# Side-chain swaps in a minibinder against Wphvirus Gp196

The starting design was a 93-residue minibinder that laid its third strand alongside a strand of Gp196, a protein from Wphvirus. Every structure and binding effect described here was computed, not measured.

Target, possibly a single domain of the protein: MRQQKETSICLICEEFNQDTLTLTKSSNTSDLKLEFVFIRDVKGSRHKRIKYTLLLDKKEENILYDYIDGVNSDNSIRFDDGANDLEISLNNWNRTITLSINSNDIIASQDNKQTILDLLDWRM

Starting design: MSKELVKKLEEEADKVADKVAEELEKEGLKYTPIVIEAKDENGNSLFLYAIIYVNGDDIDVDVQIFPDDVSPEKKEERRKRALEEVKEEIKKQ

This is the structural model for those sequences.
Amino acid sequence: MRQQKETSICLICEEFNQDTLTLTKSSNTSDLKLEFVFIRDVKGSRHKRIKYTLLLDKKEENILYDYIDGVNSDNSIRFDDGANDLEISLNNWNRTITLSINSNDIIASQDNKQTILDLLDWRM
Amino acid sequence: MSKELVKKLEEEADKVADKVAEELEKEGLKYTPIVIEAKDENGNSLFLYAIIYVNGDDIDVDVQIFPDDVSPEKKEERRKRALEEVKEEIKKQ
Repeated sequence: MRQQKETSICLICEEFNQDTLTLTKSSNTSDLKLEFVFIRDVKGSRHKRIKYTLLLDKKEENILYDYIDGVNSDNSIRFDDGANDLEISLNNWNRTITLSINSNDIIASQDNKQTILDLLDWRM
Repeated sequence: MSKELVKKLEEEADKVADKVAEELEKEGLKYTPIVIEAKDENGNSLFLYAIIYVNGDDIDVDVQIFPDDVSPEKKEERRKRALEEVKEEIKKQ
């Protein structure tokens, strides 16, 4: 029986380092999985982890690749599946990548660009 | 899709999650799905589906939001996928 293989990277939000975005590619699917986790404090010592999961197909993945690689120089790119609104923008002034799901932001350093591109090129 | 309506749904889910987590612990249950609906001024609905489960000291809330024009079959497929992922996460514990 063959085990599933997958690889992932985790982007940590710079000013709110409890919040993360994990990008995962799996040998079993062609889709890119995005898992956003936002931490909310609850009364007492308990925390809530609010998680959104999105899948990007290969066409959307290629759009992301071209944007991160700089082939596409637009101010932002946007993926809208009718319910969830994902917007991704590069800010070259402060060297950030903002990934926003339904107006909830993960702001990561552009130092992550190559790590993202390497993931998108990952072959099983 | 209205950003105000999405925010309203997210805030309501946040409040409900606290209450539901208490009930899960009292009942000895691991998880439960919830559904919340909100309507905009034009009568269009957004639905928030969440699976709430207690993970040690944390409450995990796996959220999906759908407008009412998404087909019932697509909603059910995404709900089933989300539920299976939660079940797998619980098994790891």

Binder Ile59, Val61 and Val63 paired through their backbones with target His47, Arg49 and Lys51. The binder's first helix presented acidic side chains to target Arg46 and Lys48, and its Glu10 hydrogen-bonded to target Tyr52 and Asn104. Binder Pro67 and Arg78 met the target loop running from Asp81 to Ala83. A script chose the swaps, each time modifying the running best.

## V63I

Val63, on the third strand, paired with target Lys51 and packed against Tyr52. Set against the starting design, the V63I variant was predicted to be a stronger binder, and it became the running best. Isoleucine kept those contacts and also reached target Ile50, while binder Ile65 picked up target Ala83 and Asn84. The extra carbon probably improved hydrophobic packing while preserving the β-branching that suits a strand.

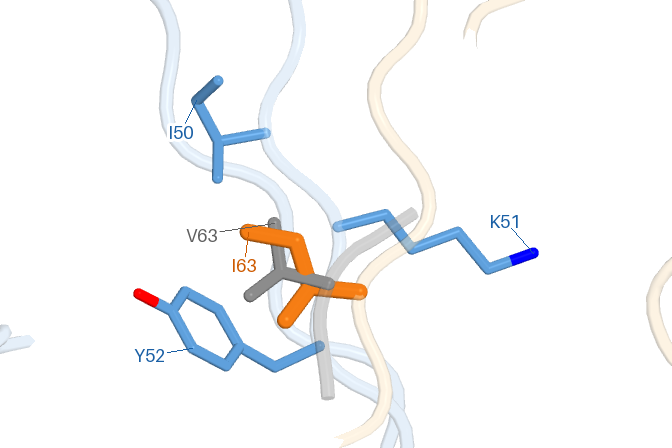
V63I beside target Ile50, Lys51 and Tyr52, with the old side chain gray, the new one orange and target residues blue. Only one of the repeated predictions is pictured each time, with dashes for its possible hydrogen bonds; the description keeps to bonds found in a majority of the models.

## I59L and P67M

Ile59 lay against target Arg46 and Lys48, and Pro67 against Asp81 and Ala83. Together, these swaps were expected to lower affinity. Leucine reproduced the isoleucine's contacts, but methionine found no lasting partner. Losing either β-branching or proline's rigidity could have been responsible.

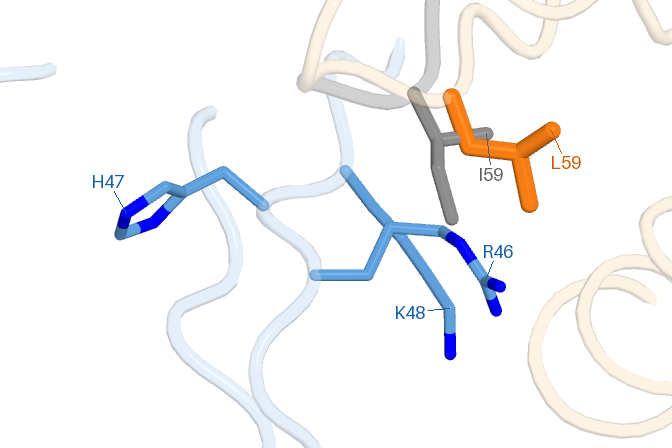
I59L with target Arg46, His47 and Lys48.

## V54D and G56Y

Val54, on the second strand, and Gly56, in the following loop, only grazed target Arg46. The prediction classed this pair as strongly affinity-reducing. Asp54 formed a salt bridge with Arg46, but binder Glu25 lost its own, and Tyr56 added little. The arginine seemingly just changed partners, and replacing the glycine may have strained the turn.

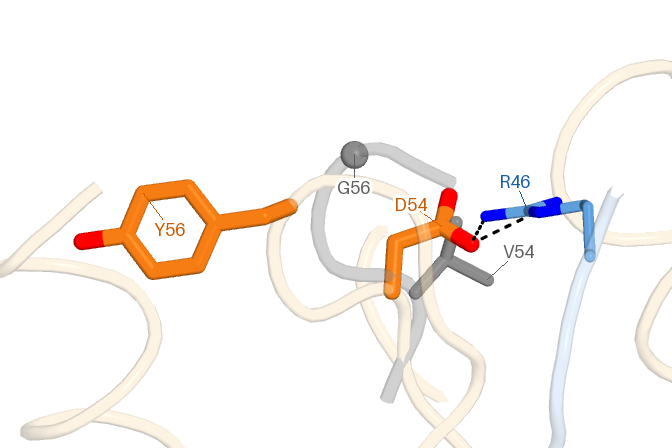
V54D and G56Y near target Arg46.

## D14W

Asp14, on the first helix, made a salt bridge with target Lys48. According to the model, D14W likely diminished binding. Tryptophan packed against target Arg40, Lys48 and Ile50 but gave up the charge pairing, which apparently mattered more on this basic surface.

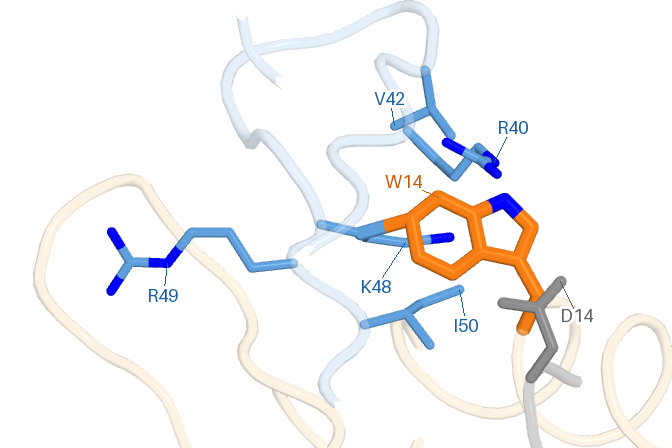
D14W among target Arg40, Val42, Lys48, Arg49 and Ile50.

## E10K

In the running best, Glu10 rested on target Tyr52 and hydrogen-bonded to it and to Asn102. The E10K variant was predicted to be a far weaker binder. It could not be placed reliably on the target, plausibly because lysine cannot accept hydrogen bonds and brings positive charge to an already basic face.

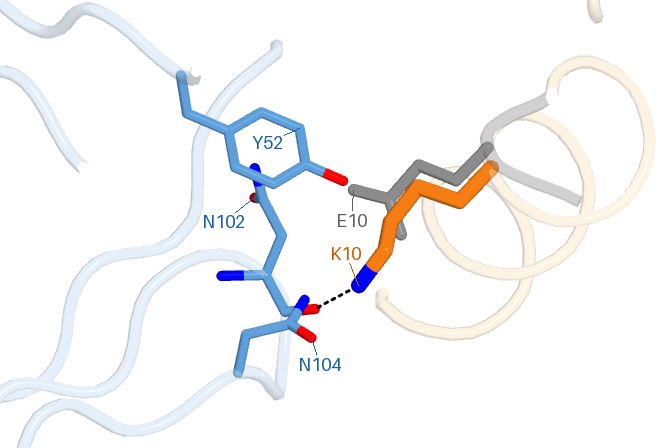
E10K with target Tyr52, Asn102 and Asn104.

## E10D and I65P

This variant shortened the same glutamate and replaced Ile65, which packed on target Ala83 and made a backbone hydrogen bond to Asn84. The swaps were expected to lower affinity sharply, and the binding geometry became uncertain. Aspartate may have fallen short of its partners, or proline, which lacks a backbone NH, may have disrupted the strand.

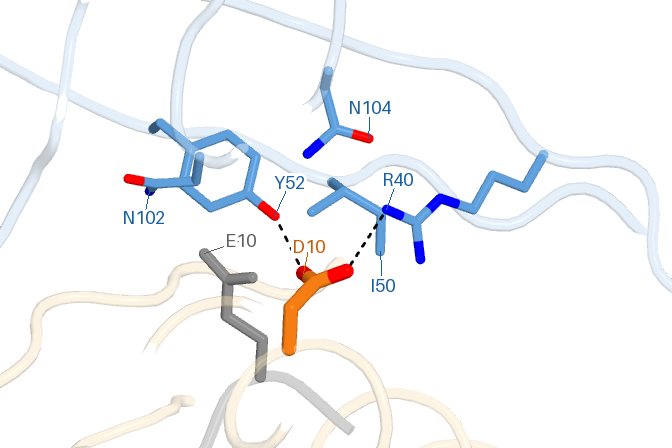
E10D with target Arg40, Ile50, Tyr52, Asn102 and Asn104.

## F47L and R78K

Phe47, on the second strand, had no persistent target contact, and Arg78, on the second helix, now only brushed target Thr53. The pair was computed to be affinity-enhancing and was carried forward. Leu47 stayed off the interface, whereas Lys78 formed a salt bridge with target Asp81 and hydrogen-bonded to its backbone. That is an attractive explanation, but neither swap was tested alone, and contacts shifted elsewhere too, with binder Tyr53 and Asp60 engaging target Lys51.

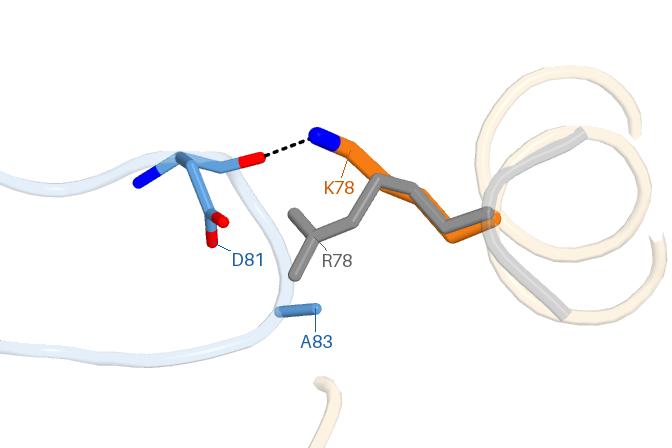
R78K with target Asp81 and Ala83, the old binder superposed on the new pose.

## D18L and K78Y

Asp18, on the first helix, paired with target Lys48, and Lys78 with Asp81. The model suggested that replacing both greatly diminished binding, and it gave no dependable arrangement for the complex. Each swap removed a charge complementary to the target, so either could have contributed.

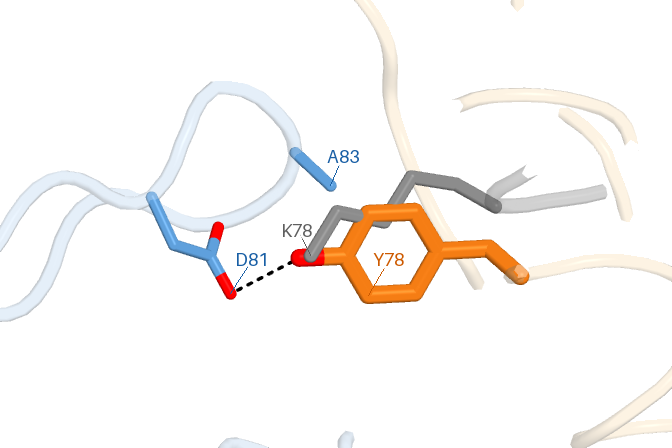
K78Y with target Asp81 and Ala83.

## I65F

Ile65 now paired backbone to backbone with target Ala83. Compared with the running best, the I65F variant was predicted to bind much more weakly. The ring packed against target Tyr52 and Asn102, but the backbone pairing disappeared, as did a hydrogen bond from binder Glu10 to target Ser103. In this setting, accommodating the ring seems to have pulled the strand off the target loop.

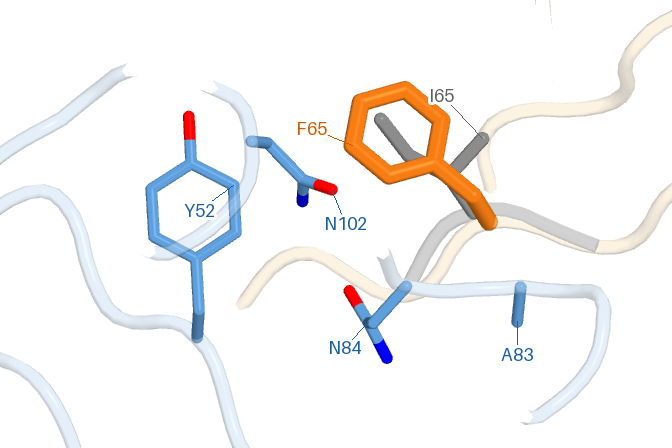
I65F with target Tyr52, Ala83, Asn84 and Asn102, the old binder superposed on the new pose.

## F66V

Phe66, late in the third strand, packed on target Ala83. F66V was expected to cut affinity substantially. Valine scarcely reached the alanine, and although binder Pro67 moved onto the target loop, binder Asp58 lost its salt bridge with target Arg49. The large ring probably helped seat the whole strand.

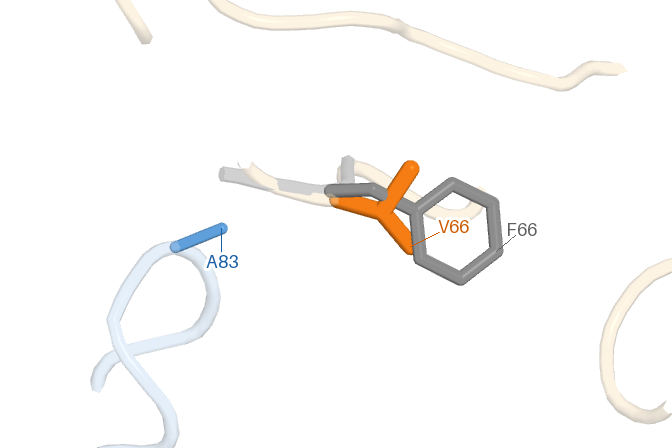
F66V with target Ala83, the old binder superposed on the new pose.

## V6H and I65Y

Val6, on the first helix, lightly touched target Asn102 and Ser103, while Ile65 paired with Ala83. The prediction put this variant down as strongly affinity-reducing. His6 hydrogen-bonded to target Asn102 and Ala83, and Tyr65 packed on Tyr52 and Ala83. However, the backbone pairing at 65 and the packing of binder Phe66 were lost, perhaps because the larger side chains crowded this corner.

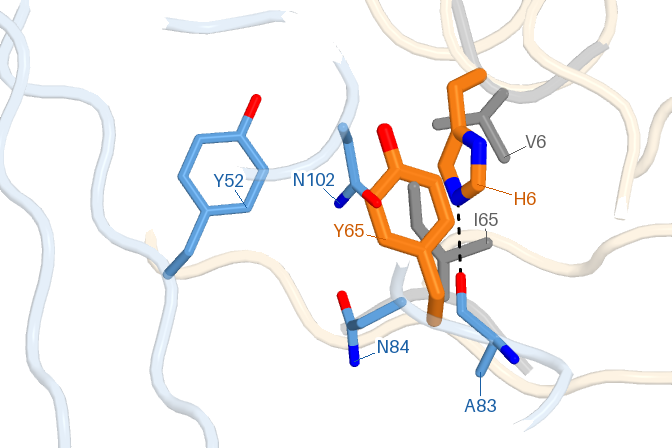
I65Y and V6H with target Tyr52, Ala83, Asn84 and Asn102, the old binder superposed on the new pose.

## D60K and I63L

Asp60, on the third strand, formed salt bridges with target Arg49 and Lys51, and Ile63 packed on Ile50 and Tyr52. By the model's account, these swaps likely weakened binding severely, leaving no trustworthy pose. A lysine between basic residues should be repelled, although leucine's different shape may also have hurt.

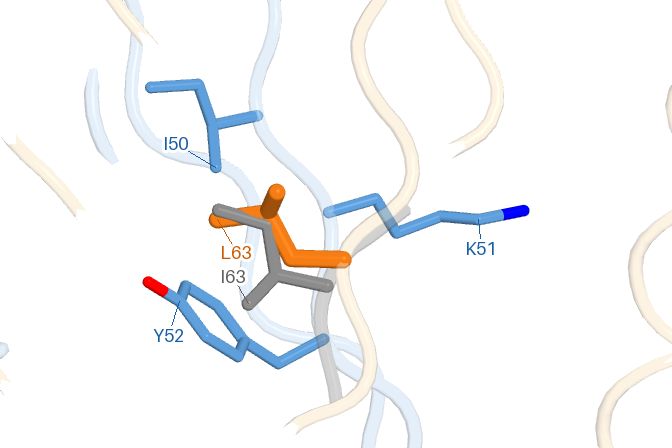
I63L with target Ile50, Lys51 and Tyr52.

## K3N and Y53L

Lys3, near the binder's N-terminus, skimmed target Ser103, and Tyr53, on the second strand, hydrogen-bonded to Lys51. This variant was predicted to be a far weaker binder than the running best. Neither new residue held on to the target, and binder Asp60 lost its salt bridge with Lys51. The tyrosine may have helped position that lysine, though its role was not isolated.

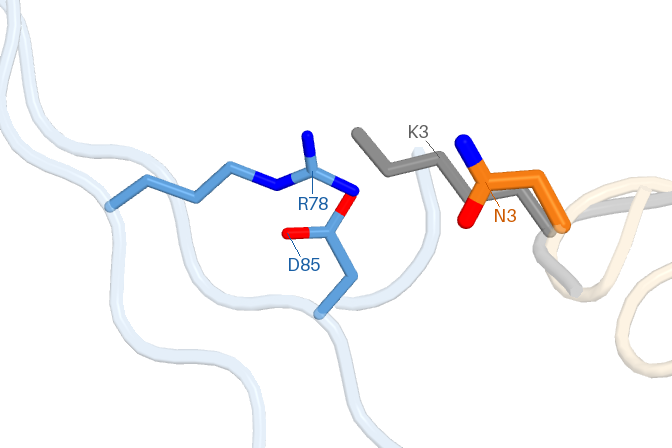
K3N with target Arg78 and Asp85, the old binder superposed on the new pose.

## V61S and F66E

Val61, central to the strand pairing, packed on target Lys48 and Ile50, and Phe66 on Ala83. The swaps were expected to reduce affinity greatly, and no convincing complex emerged. Both put polar groups in place of hydrophobic ones, presumably undermining the strand's packing.

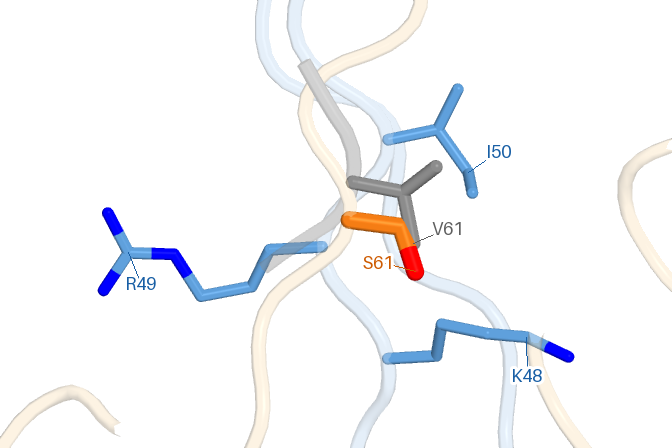
V61S with target Lys48, Arg49 and Ile50, the variant superposed on the earlier design's pose.

## K78E and E89L

On the second helix, Lys78 held target Asp81, and Glu89 made only glancing contact with Lys51. The computed effect was strongly affinity-reducing, with the binder's placement left unresolved. Repulsion between Glu78 and target Asp81 is a likely cause, though losing the acid near Lys51 may have added to it.

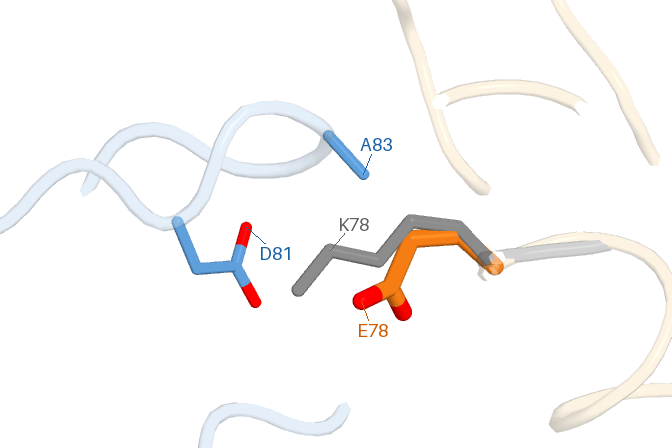
K78E with target Asp81 and Ala83, the variant superposed on the earlier design's pose.

## D62Y and P72E

Asp62, on the third strand, lay against target Lys51 without a salt bridge, and Pro72, on the second helix, had no regular target partner. The model indicated that the pair likely enhanced binding, and both swaps were kept. Tyr62 packed on target Thr53 and hydrogen-bonded to it, while Glu72 remained clear of the target. The tyrosine plausibly extended the interface, but an indirect effect of Glu72 cannot be excluded.

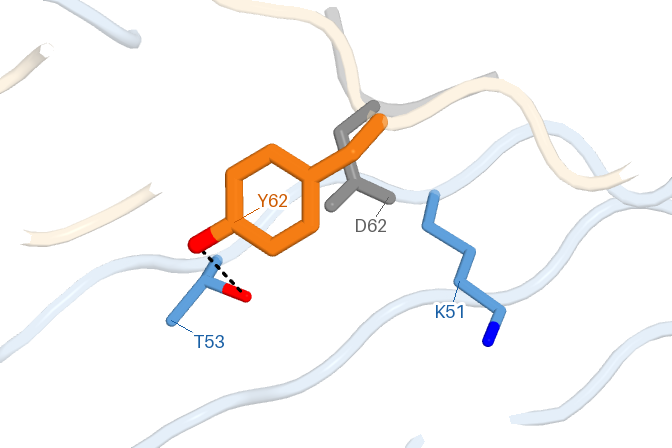
D62Y with target Lys51 and Thr53.

## I65F and S71P

Ile65 still paired with target Ala83, and Ser71 sat in a loop with no stable target contact. Against the running best, this variant was predicted to be a roughly equivalent binder and was not adopted. Pro71 stayed off the target. Phe65 again packed on target Tyr52 and Asn102, but this time kept the backbone pairing. That may explain why it was tolerated, whether thanks to Pro71 or to the newly adopted Tyr62 and Glu72.

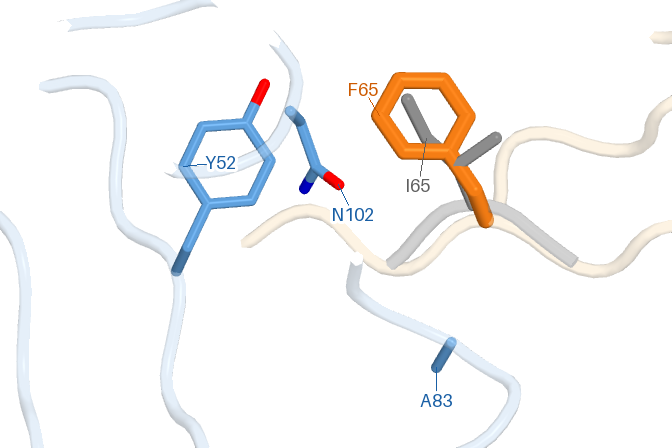
I65F with target Tyr52, Ala83 and Asn102.

## L46V

Leu46, on the binder's second strand, made no sustained contact with the target. L46V was expected to leave affinity essentially intact, and the running best stood. Valine was likewise off the interface, so a conservative swap probably had little to disturb.

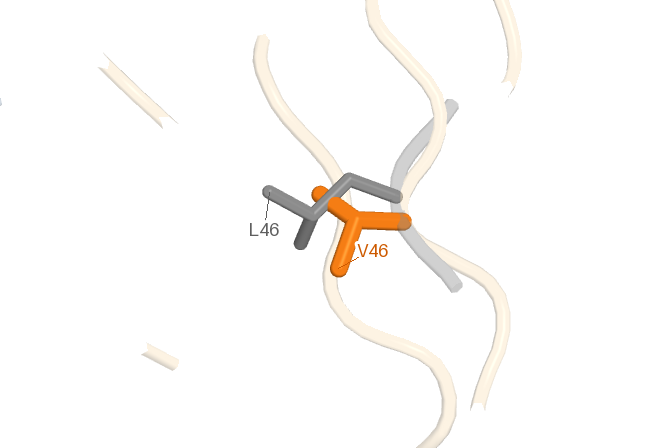
L46V, with no target residue near enough to be drawn.

## The overall best design

The best design carried F47L, D62Y, V63I, P72E and R78K. It was predicted to bind far better than the starting design, with a confidently modelled interface.

Final design: MSKELVKKLEEEADKVADKVAEELEKEGLKYTPIVIEAKDENGNSLLLYAIIYVNGDDIDVYIQIFPDDVSEEKKEEKRKRALEEVKEEIKKQ

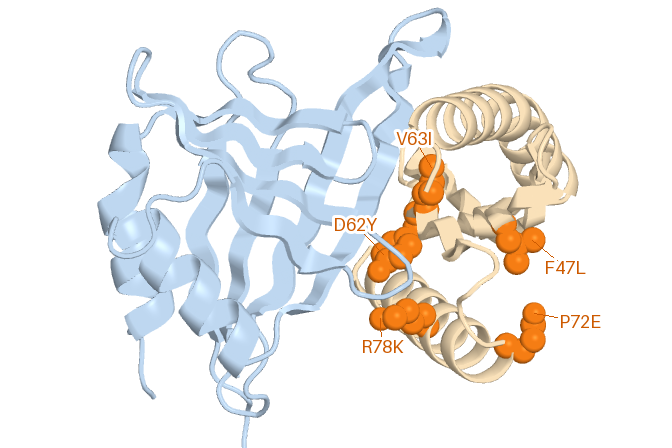
The final complex, with the target pale blue, the binder pale orange and the changed side chains as orange spheres.

## What Gp196 wants from a binder

The predictions favored an edge strand paired with target His47 to Lys51 and continuing to Ala83. Along it, they favored β-branched hydrophobic residues at binder positions 59, 61 and 63, especially isoleucine at 63 against target Ile50 and Tyr52, and phenylalanine at 66. Isoleucine was the safest choice at 65, where an aromatic ring was tolerated only when the backbone pairing survived.

Around the strand, they favored acids at binder positions 14, 18, 25, 58 and 60, facing target Arg46, Lys48, Arg49 and Lys51, and glutamate at 10 beside target Tyr52. The best design also had Tyr53 on target Lys51, Tyr62 on target Thr53 and Lys78 on target Asp81, though these were only tested in paired swaps.

The predictions argued against reversing complementary charges, trading salt bridges for bulk, putting proline or polar residues at the strand's hydrophobic positions, and gaining side-chain contacts at the expense of backbone pairing.